# Reading an Interface: A Minibinder Against Aspartate Kinase

The target is bacterial aspartate kinase, an enzyme that starts the pathway from aspartate to lysine, threonine and methionine. The surface covered here mixes greasy patches on two helices with exposed strands and the loops between them. An 89-residue minibinder lies across it. Every structure and every ranking below is computed, coming from a model's view of the interface; nothing has been measured.

Target sequence: MNKIFEDIELRTDLVKVTMKSVPDKPGTASLIFSSLGEAGFNVETIAQTSTTREHCDIAFTVKADEIEKVLAHLKEKLTAIKAADILVDRNVAMISIFGKELAHTPGIAGKVFSILAKRGINIEMISASLTVLSCLVPKDRAEDAVRAIKTEIESI

Starting binder: SLVEELAKRFNINASFAKFSSGGKEVPVSLRLESKDGKHKYVFTARFPAEELKKILNSGDAEKFAEFLLRQAESSSENREELEEFLRRS

Folding the sequences together gives this model.
């Protein structure tokens, strides 16, 4: 096994939480992130979409075994945000590609997206840092996604 | 500059939903975390999808972070929030 395949990780212990129709303001994501962090919850990713001119949806991932506490926290401490609904999606997994040599090889992001698209595997969220490229995908497609990525990257 | 100082002092993570087939801009959440983990901040800025794809695929993580911060600070509101965060941290 070369080092490239040892630098790909699959996490299946996450859920995606979506707060529907929250204020589309610069501070909303920061408020959610800070409040959860202060309560001791790790938010692995957070992303926003626009649904209207003044409102958006904000999605984030947390550990599945913390979800009931997270939901209670949102209902008790973040009522001022006035989300129209809070949705939980347990059918998510995160594929992470670690290390500058792999995660930021020129063209690697596009290659990963192409591999998953070829297999019909939806990418729900993308996260990138100095050393990690991550994709959130449906949990029931995650093992196929990892196999496809490993196979195609190895043939390079 | 504000961008150079932030990039020097903080680890930066960018998160976003999939590229919209009909949309030209993507909201991106930028997470800034001090190297010691004591100071964390998340804010959202909108980016042209084509430019985001291009810089992500370039393989230059440092230019990726710098691009995101420079685009974000083009809004005076975001710049003020980033300046306040830097002063507090």
């Amino acid at each position: 096994m070369n080092k490239i395949f040892e630098d790909i990780e699959l996490r299946t212990d996450l859920v995606k939480v979506t707060m529907k129709s929250v204020p589309d303001k610069p501070g909303t994501a920061s408020l959610i992130f800070s409040s959860l962090g202060e309560a001791g919850f790790n938010v692995e990713t957070i992303a926003q979409t626009s649904t209207t001119r003044e409102h958006c949806d904000i999605a984030f991932t947390v550990k599945a075994d913390e979800i009931e506490k997270v939901l209670a926290h949102l209902k008790e401490k973040l009522t001022a945000i006035k989300a129209a609904d809070i949705l939980v999606d347990r059918n998510v997994a995160m594929i992470s590609i670690f290390g500058k040599e792999l995660a930021h090889t020129p063209g690697i992001a596009g290659k990963v997206f192409s591999i998953l698209a070829k297999r019909g595997i939806n990418i729900e969220m993308i996260s990138a840092s100095l050393t990690v490229l991550s994709c959130l995908v449906p949990k029931d497609r995650a093992e196929d996604a990892v196999r496809a990525i490993k196979t195609e990257i190895e043939s390079i | 500059s504000l961008v150079e100082e932030l990039a020097k002092r903080f680890n930066i993570n960018a998160s976003f939903a999939k590229f919209s087939s009909g949309g030209k801009e993507v909201p991106v959440s930028l997470r800034l975390e001090s190297k010691d983990g004591k100071h964390k901040y998340v804010f959202t800025a909108r980016f042209p999808a084509e430019e985001l794809k291009k810089i992500l695929n370039s393989g230059d993580a440092e230019k990726f972070a710098e691009f995101l911060l420079r685009q974000a600070e083009s809004s005076s509101e975001n710049r003020e929030e980033l300046e306040e965060f830097l002063r507090r941290s």

On the target, one patch centres on the helix residues A29 and F33, and another on L102, A109 and F113. Between them run two strand stretches, T45 to T49 and E124 to A128. The binder's first strand lies along the second stretch, where the backbones of A14 and F16 hydrogen-bond with those of the target's A128 and I126. Its second and third strands reach the A29/F33 patch, and its helices 2 and 3 cover the other. Each mutant below is compared with the incumbent, the best design so far.

## 1. S15Y, R31F and K40W

Q: How do the swaps S15Y, R31F and K40W alter the way the binder recognises the target?

A: Predicted recognition worsens, by a large margin, and the starting design remains the incumbent. There, S15 on the first strand hydrogen-bonds to the target's S127. R31 on the second strand rests against F33 and bonds to the backbone of V43, while K40 on the third strand also covers F33. The mutant's placement is too uncertain to assign new contacts. Three small or polar side chains become large aromatic ones, and that added bulk may be hard to fit, though the three effects can't be separated.

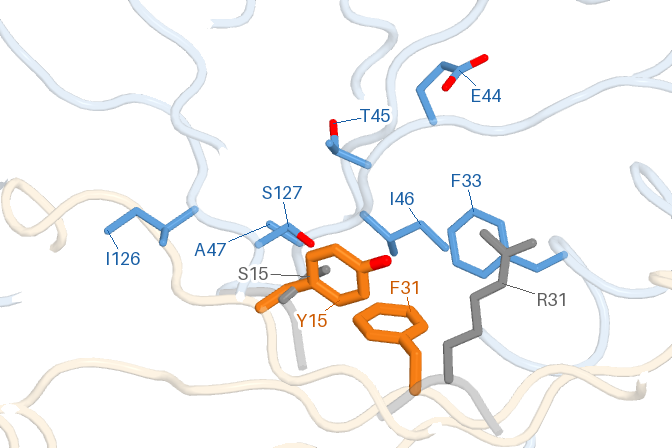
Close-up of S15Y and R31F, with the old side chains in gray, the new ones in orange and target residues including F33, E44, I46 and S127 in blue. Dashes in these pictures mark polar contacts in a single prediction; the text counts only contacts that most of the models share.

## 2. R31K and R46I

Q: What is the expected affinity change for the R31K, R46I mutant?

A: None to speak of, so the incumbent stays. On the second strand, K31 still lies against the target's F33 and bonds to the backbone of V43, and it adds I46 and the backbone of E44. On the third strand, R46 has no lasting contact in the incumbent, and I46 of the binder only grazes the target's Q48 and T51. Lysine keeps arginine's positive charge and long reach, which probably explains why position 31 tolerates the swap.

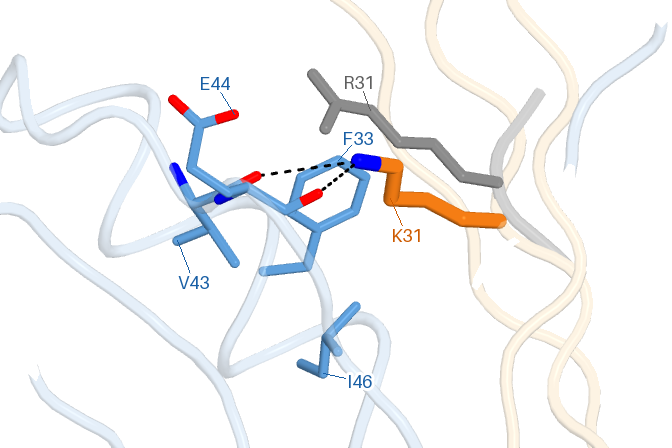
Close-up of R31K beside the target's F33, V43, E44 and I46.

## 3. F16N and P27Y

Q: Would one anticipate the F16N, P27Y mutant to bind the target less well than the incumbent?

A: Yes, the prediction is for much weaker binding, and the incumbent is kept. F16, on the first strand, sets its ring against the target's I126 while its backbone pairs with that same residue. P27, on the second strand, sits against Q48. The model can't settle on a reliable arrangement for either replacement. Asparagine is polar and smaller than phenylalanine, so it is likely a poor partner for greasy I126; what P27Y contributes is unclear.

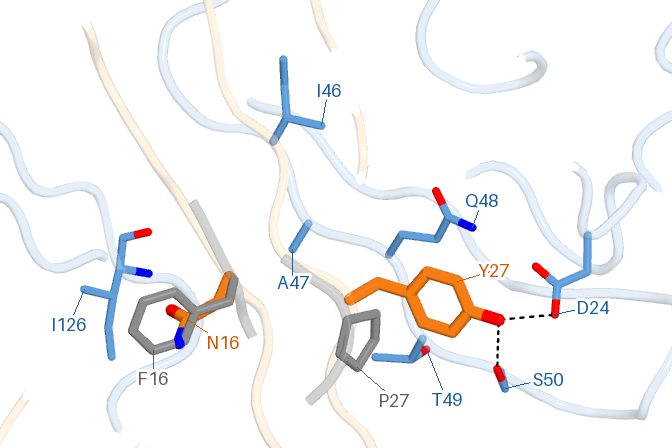
Close-up of F16N and P27Y, with target residues including I46, Q48, T49 and I126.

## 4. D60S and A61L

Q: Does the binder bind the target better with D60S and A61L?

A: Yes, better, according to the prediction, and this mutant becomes the incumbent. In the loop before helix 3, D60 only brushes the target's H104; S60 leans on H104 and hydrogen-bonds to the backbone of A103. At the start of helix 3, A61 touches H104 and L130, whereas L61 reaches L102, I108 and L130. Next door, E62 gains a backbone pairing with A103 and a bond to H104, while S15 loses its bond to S127. Leucine's larger nonpolar side chain plausibly suits this greasy patch, but the two swaps are not tested apart.

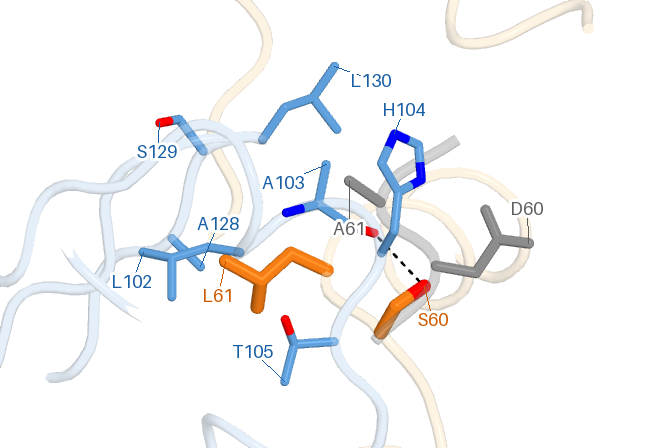
Close-up of D60S and A61L against the target's L102, A103, H104 and L130.

## 5. A14R, F16E and P27A

Q: Do A14R, F16E and P27A give this binder better affinity for the target than the incumbent has?

A: No, far poorer affinity is predicted, and the incumbent holds. A14 and F16 sit on the first strand, pairing through their backbones with the target's A128 and I126; the F16 ring also covers F113 and I126. P27, on the second strand, touches Q48. No dependable new contacts can be read from the mutant's model. A charged glutamate in place of a nonpolar ring is a likely problem beside F113 and I126, although A14R and P27A may contribute too.

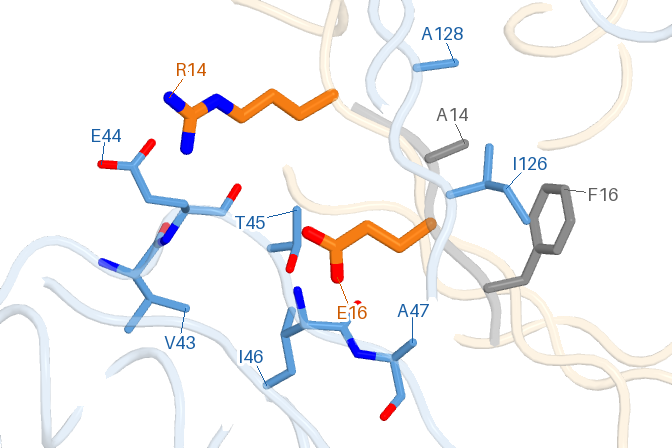
Close-up of A14R and F16E, laid onto the earlier design's pose, near the target's I46, A47, I126 and A128.

## 6. R31L and E62S

Q: Compare the R31L, E62S mutant with the incumbent: which is predicted to bind the target more tightly?

A: The incumbent does, and it stays in place. On the second strand, L31 keeps its cover over the target's F33 and adds I46, but loses the hydrogen bond to the backbone of V43. In helix 3, S62 keeps the backbone pairing with A103 and rests on that residue, but gives up E62's bond to H104. L61 also drops its contact with L130, while S15 picks up a bond to T45. Leucine can't replace arginine's polar contact, which may account for part of the loss.

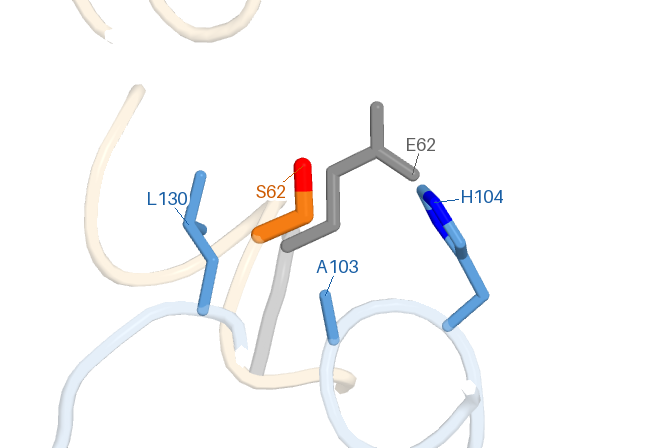
Close-up of E62S near the target's A103, H104 and L130.

## 7. E33L, S60Y and L61V

Q: How do E33L, S60Y and L61V alter the way the binder recognises the target?

A: Predicted recognition worsens greatly, so the incumbent carries on. On the second strand, residue 33 has no lasting target contact before or after. In the loop, Y60 spreads over the target's A103, H104, T105 and P106 but loses S60's hydrogen bond to the backbone of A103. At the start of helix 3, V61 touches only A128, where L61 had covered L102, I108 and L130. Valine is smaller than leucine, which probably leaves this patch less well filled.

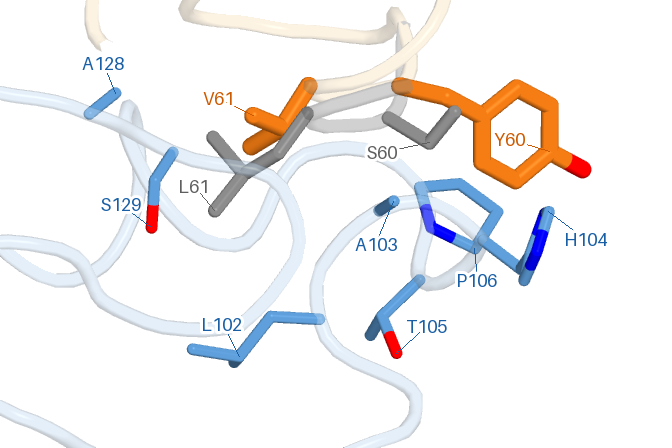
Close-up of S60Y and L61V, with target residues including L102, H104, P106 and A128.

## 8. S29H, V42L and E62R

Q: What is the expected affinity change for the S29H, V42L, E62R mutant?

A: An increase, and the mutant is the new incumbent. On the second strand, S29 merely skims the target's I46, A47 and Q48, while H29 settles against A47 and bonds to the backbone of Q48. On the third strand, L42 covers the same A29, S30 and F33 as V42 did. In helix 3, R62 swaps E62's bond to H104 for contact with A103, keeping the backbone pairing there. Nearby, S60 gains T105 and L61 gains a backbone pairing with L102. Histidine's larger, still polar side chain may help at position 29, but no single swap can claim the gain.

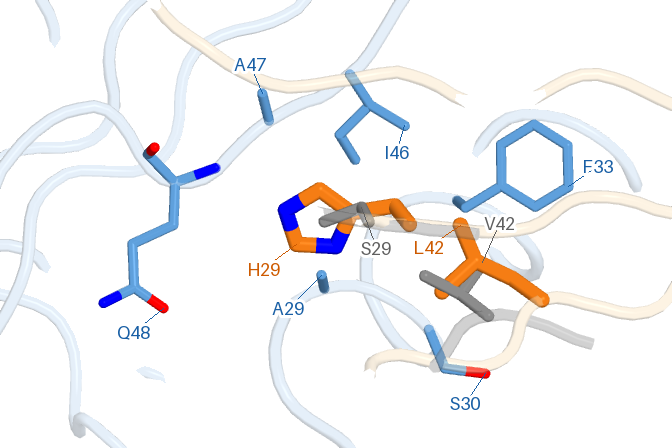
Close-up of S29H and V42L beside the target's A29, F33, A47 and Q48.

## 9. A17E, H29R and L56V

Q: Would one anticipate the A17E, H29R, L56V mutant to bind the target less well than the incumbent?

A: Yes, far weaker binding is predicted, and the incumbent remains. On the first strand, E17 trades A17's snug contact with the target's T49 for a hydrogen bond to it. On the second, R29 moves from A47 to I46 and bonds to Q48. In helix 2, V56 meets F113 but loses A109 and the backbone pairing with G110. R31 also loses its bonds to the backbones of V43 and E44. Those lost polar contacts may matter, but the source of the drop is not isolated.

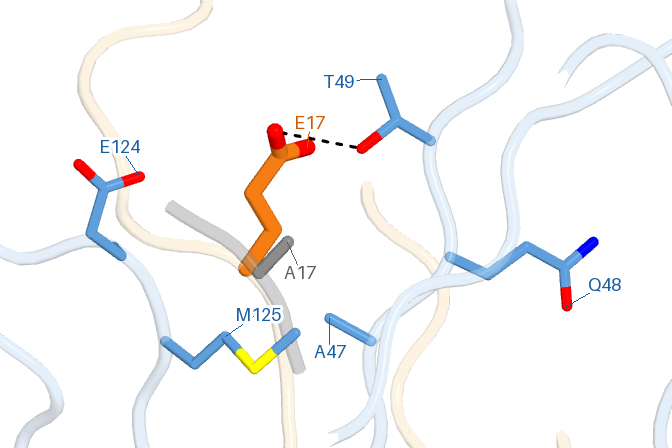
Close-up of A17E near the target's A47, Q48, T49, E124 and M125.

## 10. P27L, R46K and L56G

Q: Does the binder bind the target better with P27L, R46K and L56G?

A: No, worse, by the model's reckoning, and the incumbent is retained. On the second strand, L27 still sits against the target's Q48. On the third, R46 now forms a salt bridge with D24, and K46 loses it. In helix 2, G56 keeps the backbone pairing with G110 but no longer covers A109. Glycine has no side chain to fill that greasy spot, a plausible share of the loss alongside the missing salt bridge.

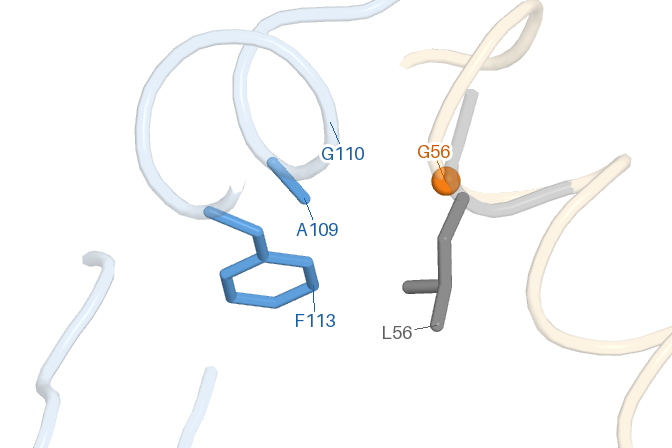
Close-up of L56G near the target's A109, G110 and F113.

## 11. N13Q, F16H and L42K

Q: Do N13Q, F16H and L42K give this binder better affinity for the target than the incumbent has?

A: No, much poorer affinity is predicted, leaving the incumbent unchanged. On the first strand, N13 hydrogen-bonds to the target's S127, and F16 covers I126 while pairing with its backbone. On the third strand, L42 rests on A29, S30 and F33. The mutant's interface is too poorly defined to say what replaces these contacts. Polar histidine and charged lysine both take over from greasy side chains facing greasy residues, a likely mismatch, though the swaps are not separated.

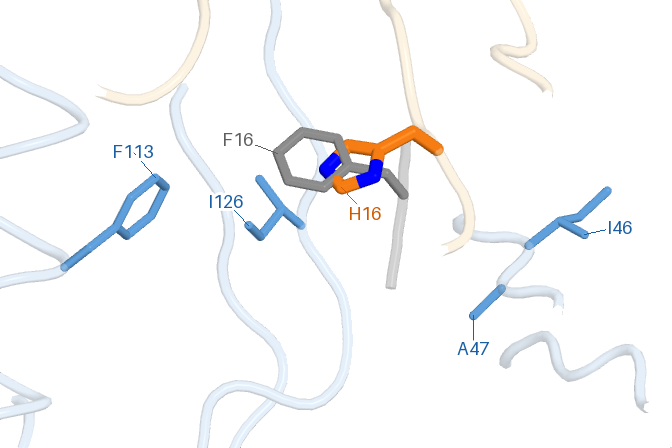
Close-up of F16H with the target's I46, A47, F113 and I126.

## 12. K18Y and S58E

Q: Compare the K18Y, S58E mutant with the incumbent: which is predicted to bind the target more tightly?

A: Neither; they look equivalent, and the incumbent is kept. In the loop after the first strand, Y18 loses K18's hydrogen bond to the target's N122 but still meets I123 and pairs with the backbone of E124. It also reaches F113 and I126. In helix 2, residue 58 only skims P106 and G107 either way. Tyrosine's added ring contacts may offset the lost polar one.

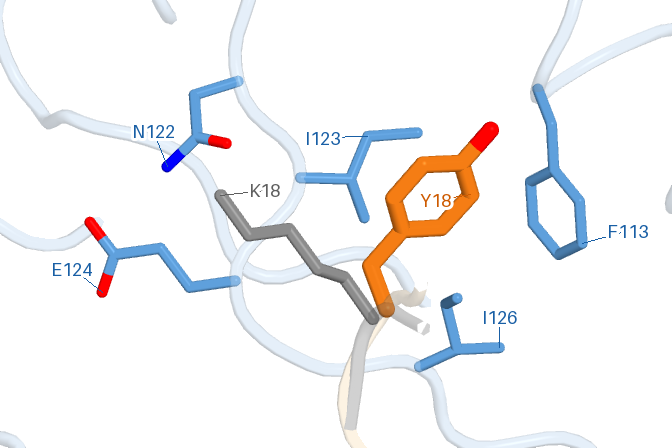
Close-up of K18Y among the target's F113, N122, I123, E124 and I126.

## 13. F16V and A17P

Q: How do F16V and A17P alter the way the binder recognises the target?

A: Predicted recognition worsens sharply, and the incumbent stands. Both residues are on the first strand. V16 keeps the backbone pairing with the target's I126 but loses the side-chain contact with it. P17 touches A47 and Q48 as well as the T49 that A17 already met. Farther off, S60 loses T105 and L61 loses its backbone pairing with L102. Valine is nonpolar but much smaller than phenylalanine, so size as well as greasiness may matter at position 16; A17P could also be at fault.

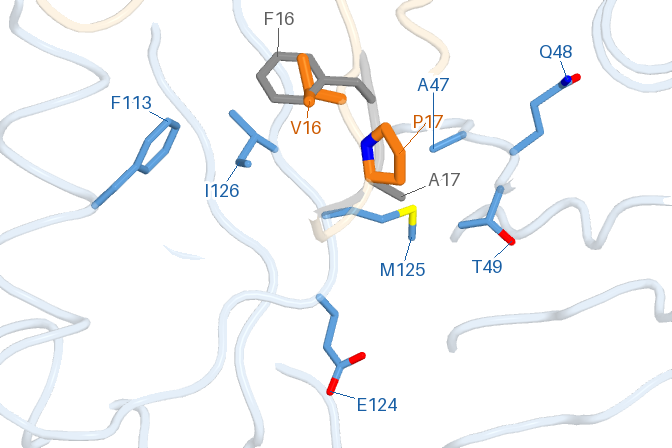
Close-up of F16V and A17P, with target residues including A47, T49, F113 and I126.

## 14. L56I and N57Q

Q: What is the expected affinity change for the L56I, N57Q mutant?

A: A decrease, so the incumbent is not replaced. Both positions are in helix 2. I56 still covers the target's A109 and pairs with the backbone of G110, and it even adds F113. Q57 grazes G107 and G110 just as N57 did. These contacts don't explain the predicted loss.

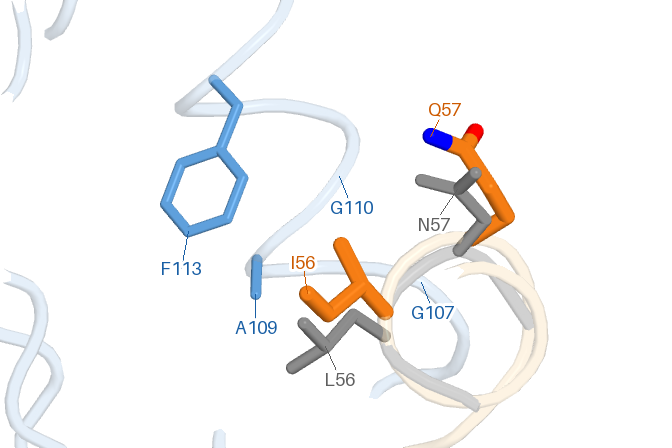
Close-up of L56I and N57Q near the target's G107, A109, G110 and F113.

## 15. H29N and S60N

Q: Would one anticipate the H29N, S60N mutant to bind the target less well than the incumbent?

A: Yes, weaker binding is predicted, and the incumbent stays. On the second strand, N29 loses H29's contact with the target's A47, and its hydrogen bond moves from the backbone of Q48 to that of I46. In the loop, N60 keeps the bond to the backbone of A103 and the contacts with H104 and T105, adding A103. Yet neighbouring L61 loses its backbone pairing with L102 and its contact with I108. Asparagine is smaller than histidine, which may explain the thinner contact at position 29.

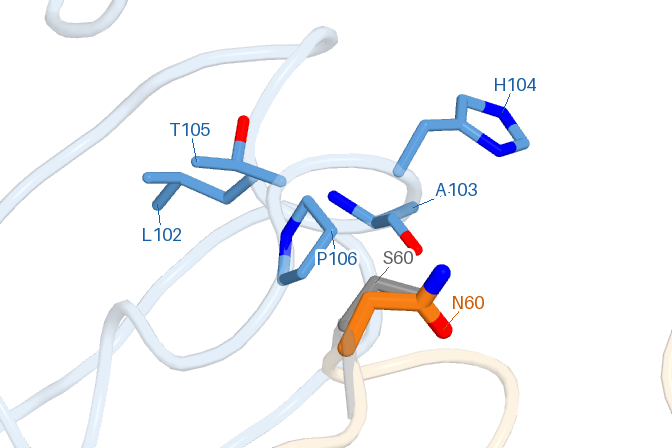
Close-up of S60N beside the target's L102, A103, H104, T105 and P106.

## The final design

The best design overall is the S29H, V42L, E62R mutant, which also carries D60S and A61L. It is predicted to bind far better than the starting design.

Final binder: SLVEELAKRFNINASFAKFSSGGKEVPVHLRLESKDGKHKYLFTARFPAEELKKILNSGSLRKFAEFLLRQAESSSENREELEEFLRRS

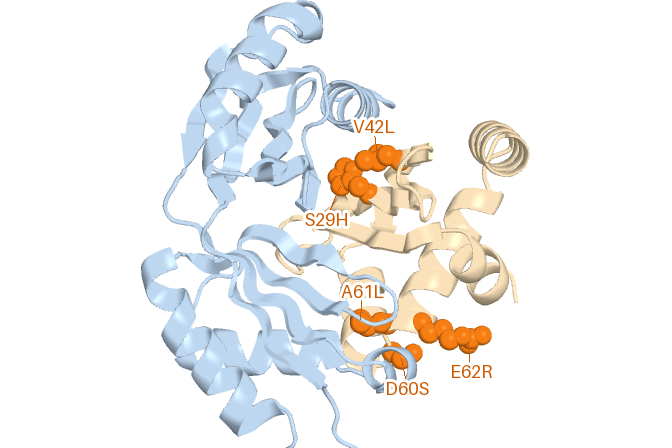
The whole final complex, with the target in pale blue, the binder in pale orange and the side chains that differ from the start as orange spheres.

## What this target wants from a binder

The predictions favor a binder whose first strand runs along the target's E124 to A128, with a large, nonpolar side chain at position 16 against I126. Asparagine, glutamate, histidine and valine there all come with large predicted losses, though always alongside other swaps. Nearby, position 18 is more forgiving: lysine and tyrosine look equivalent.

Around F33, position 42 favors a nonpolar side chain, with leucine in the best design. Position 31 favors a long, positively charged one that can reach the backbone of V43; lysine holds level with arginine, while mutants with leucine or phenylalanine fall behind. Histidine is the best-supported choice at position 29, where mutants with arginine or asparagine do worse.

On the L102 to F113 side, leucine at position 61 fills the greasy patch, and small, polar serine at 60 bonds to the backbone of A103. Mutants with tyrosine or asparagine at 60 rank lower. Position 56 favors leucine, although the contacts don't show why isoleucine should be worse. Arginine at 62 belongs to the best combination, but its own share is unknown.

What to avoid, on this evidence, is polar or charged side chains facing the greasy patches, undersized ones where leucine or phenylalanine fills space, and several bulky aromatics added at once. Since every mutant combines swaps, these are leads for single-swap tests, not settled rules.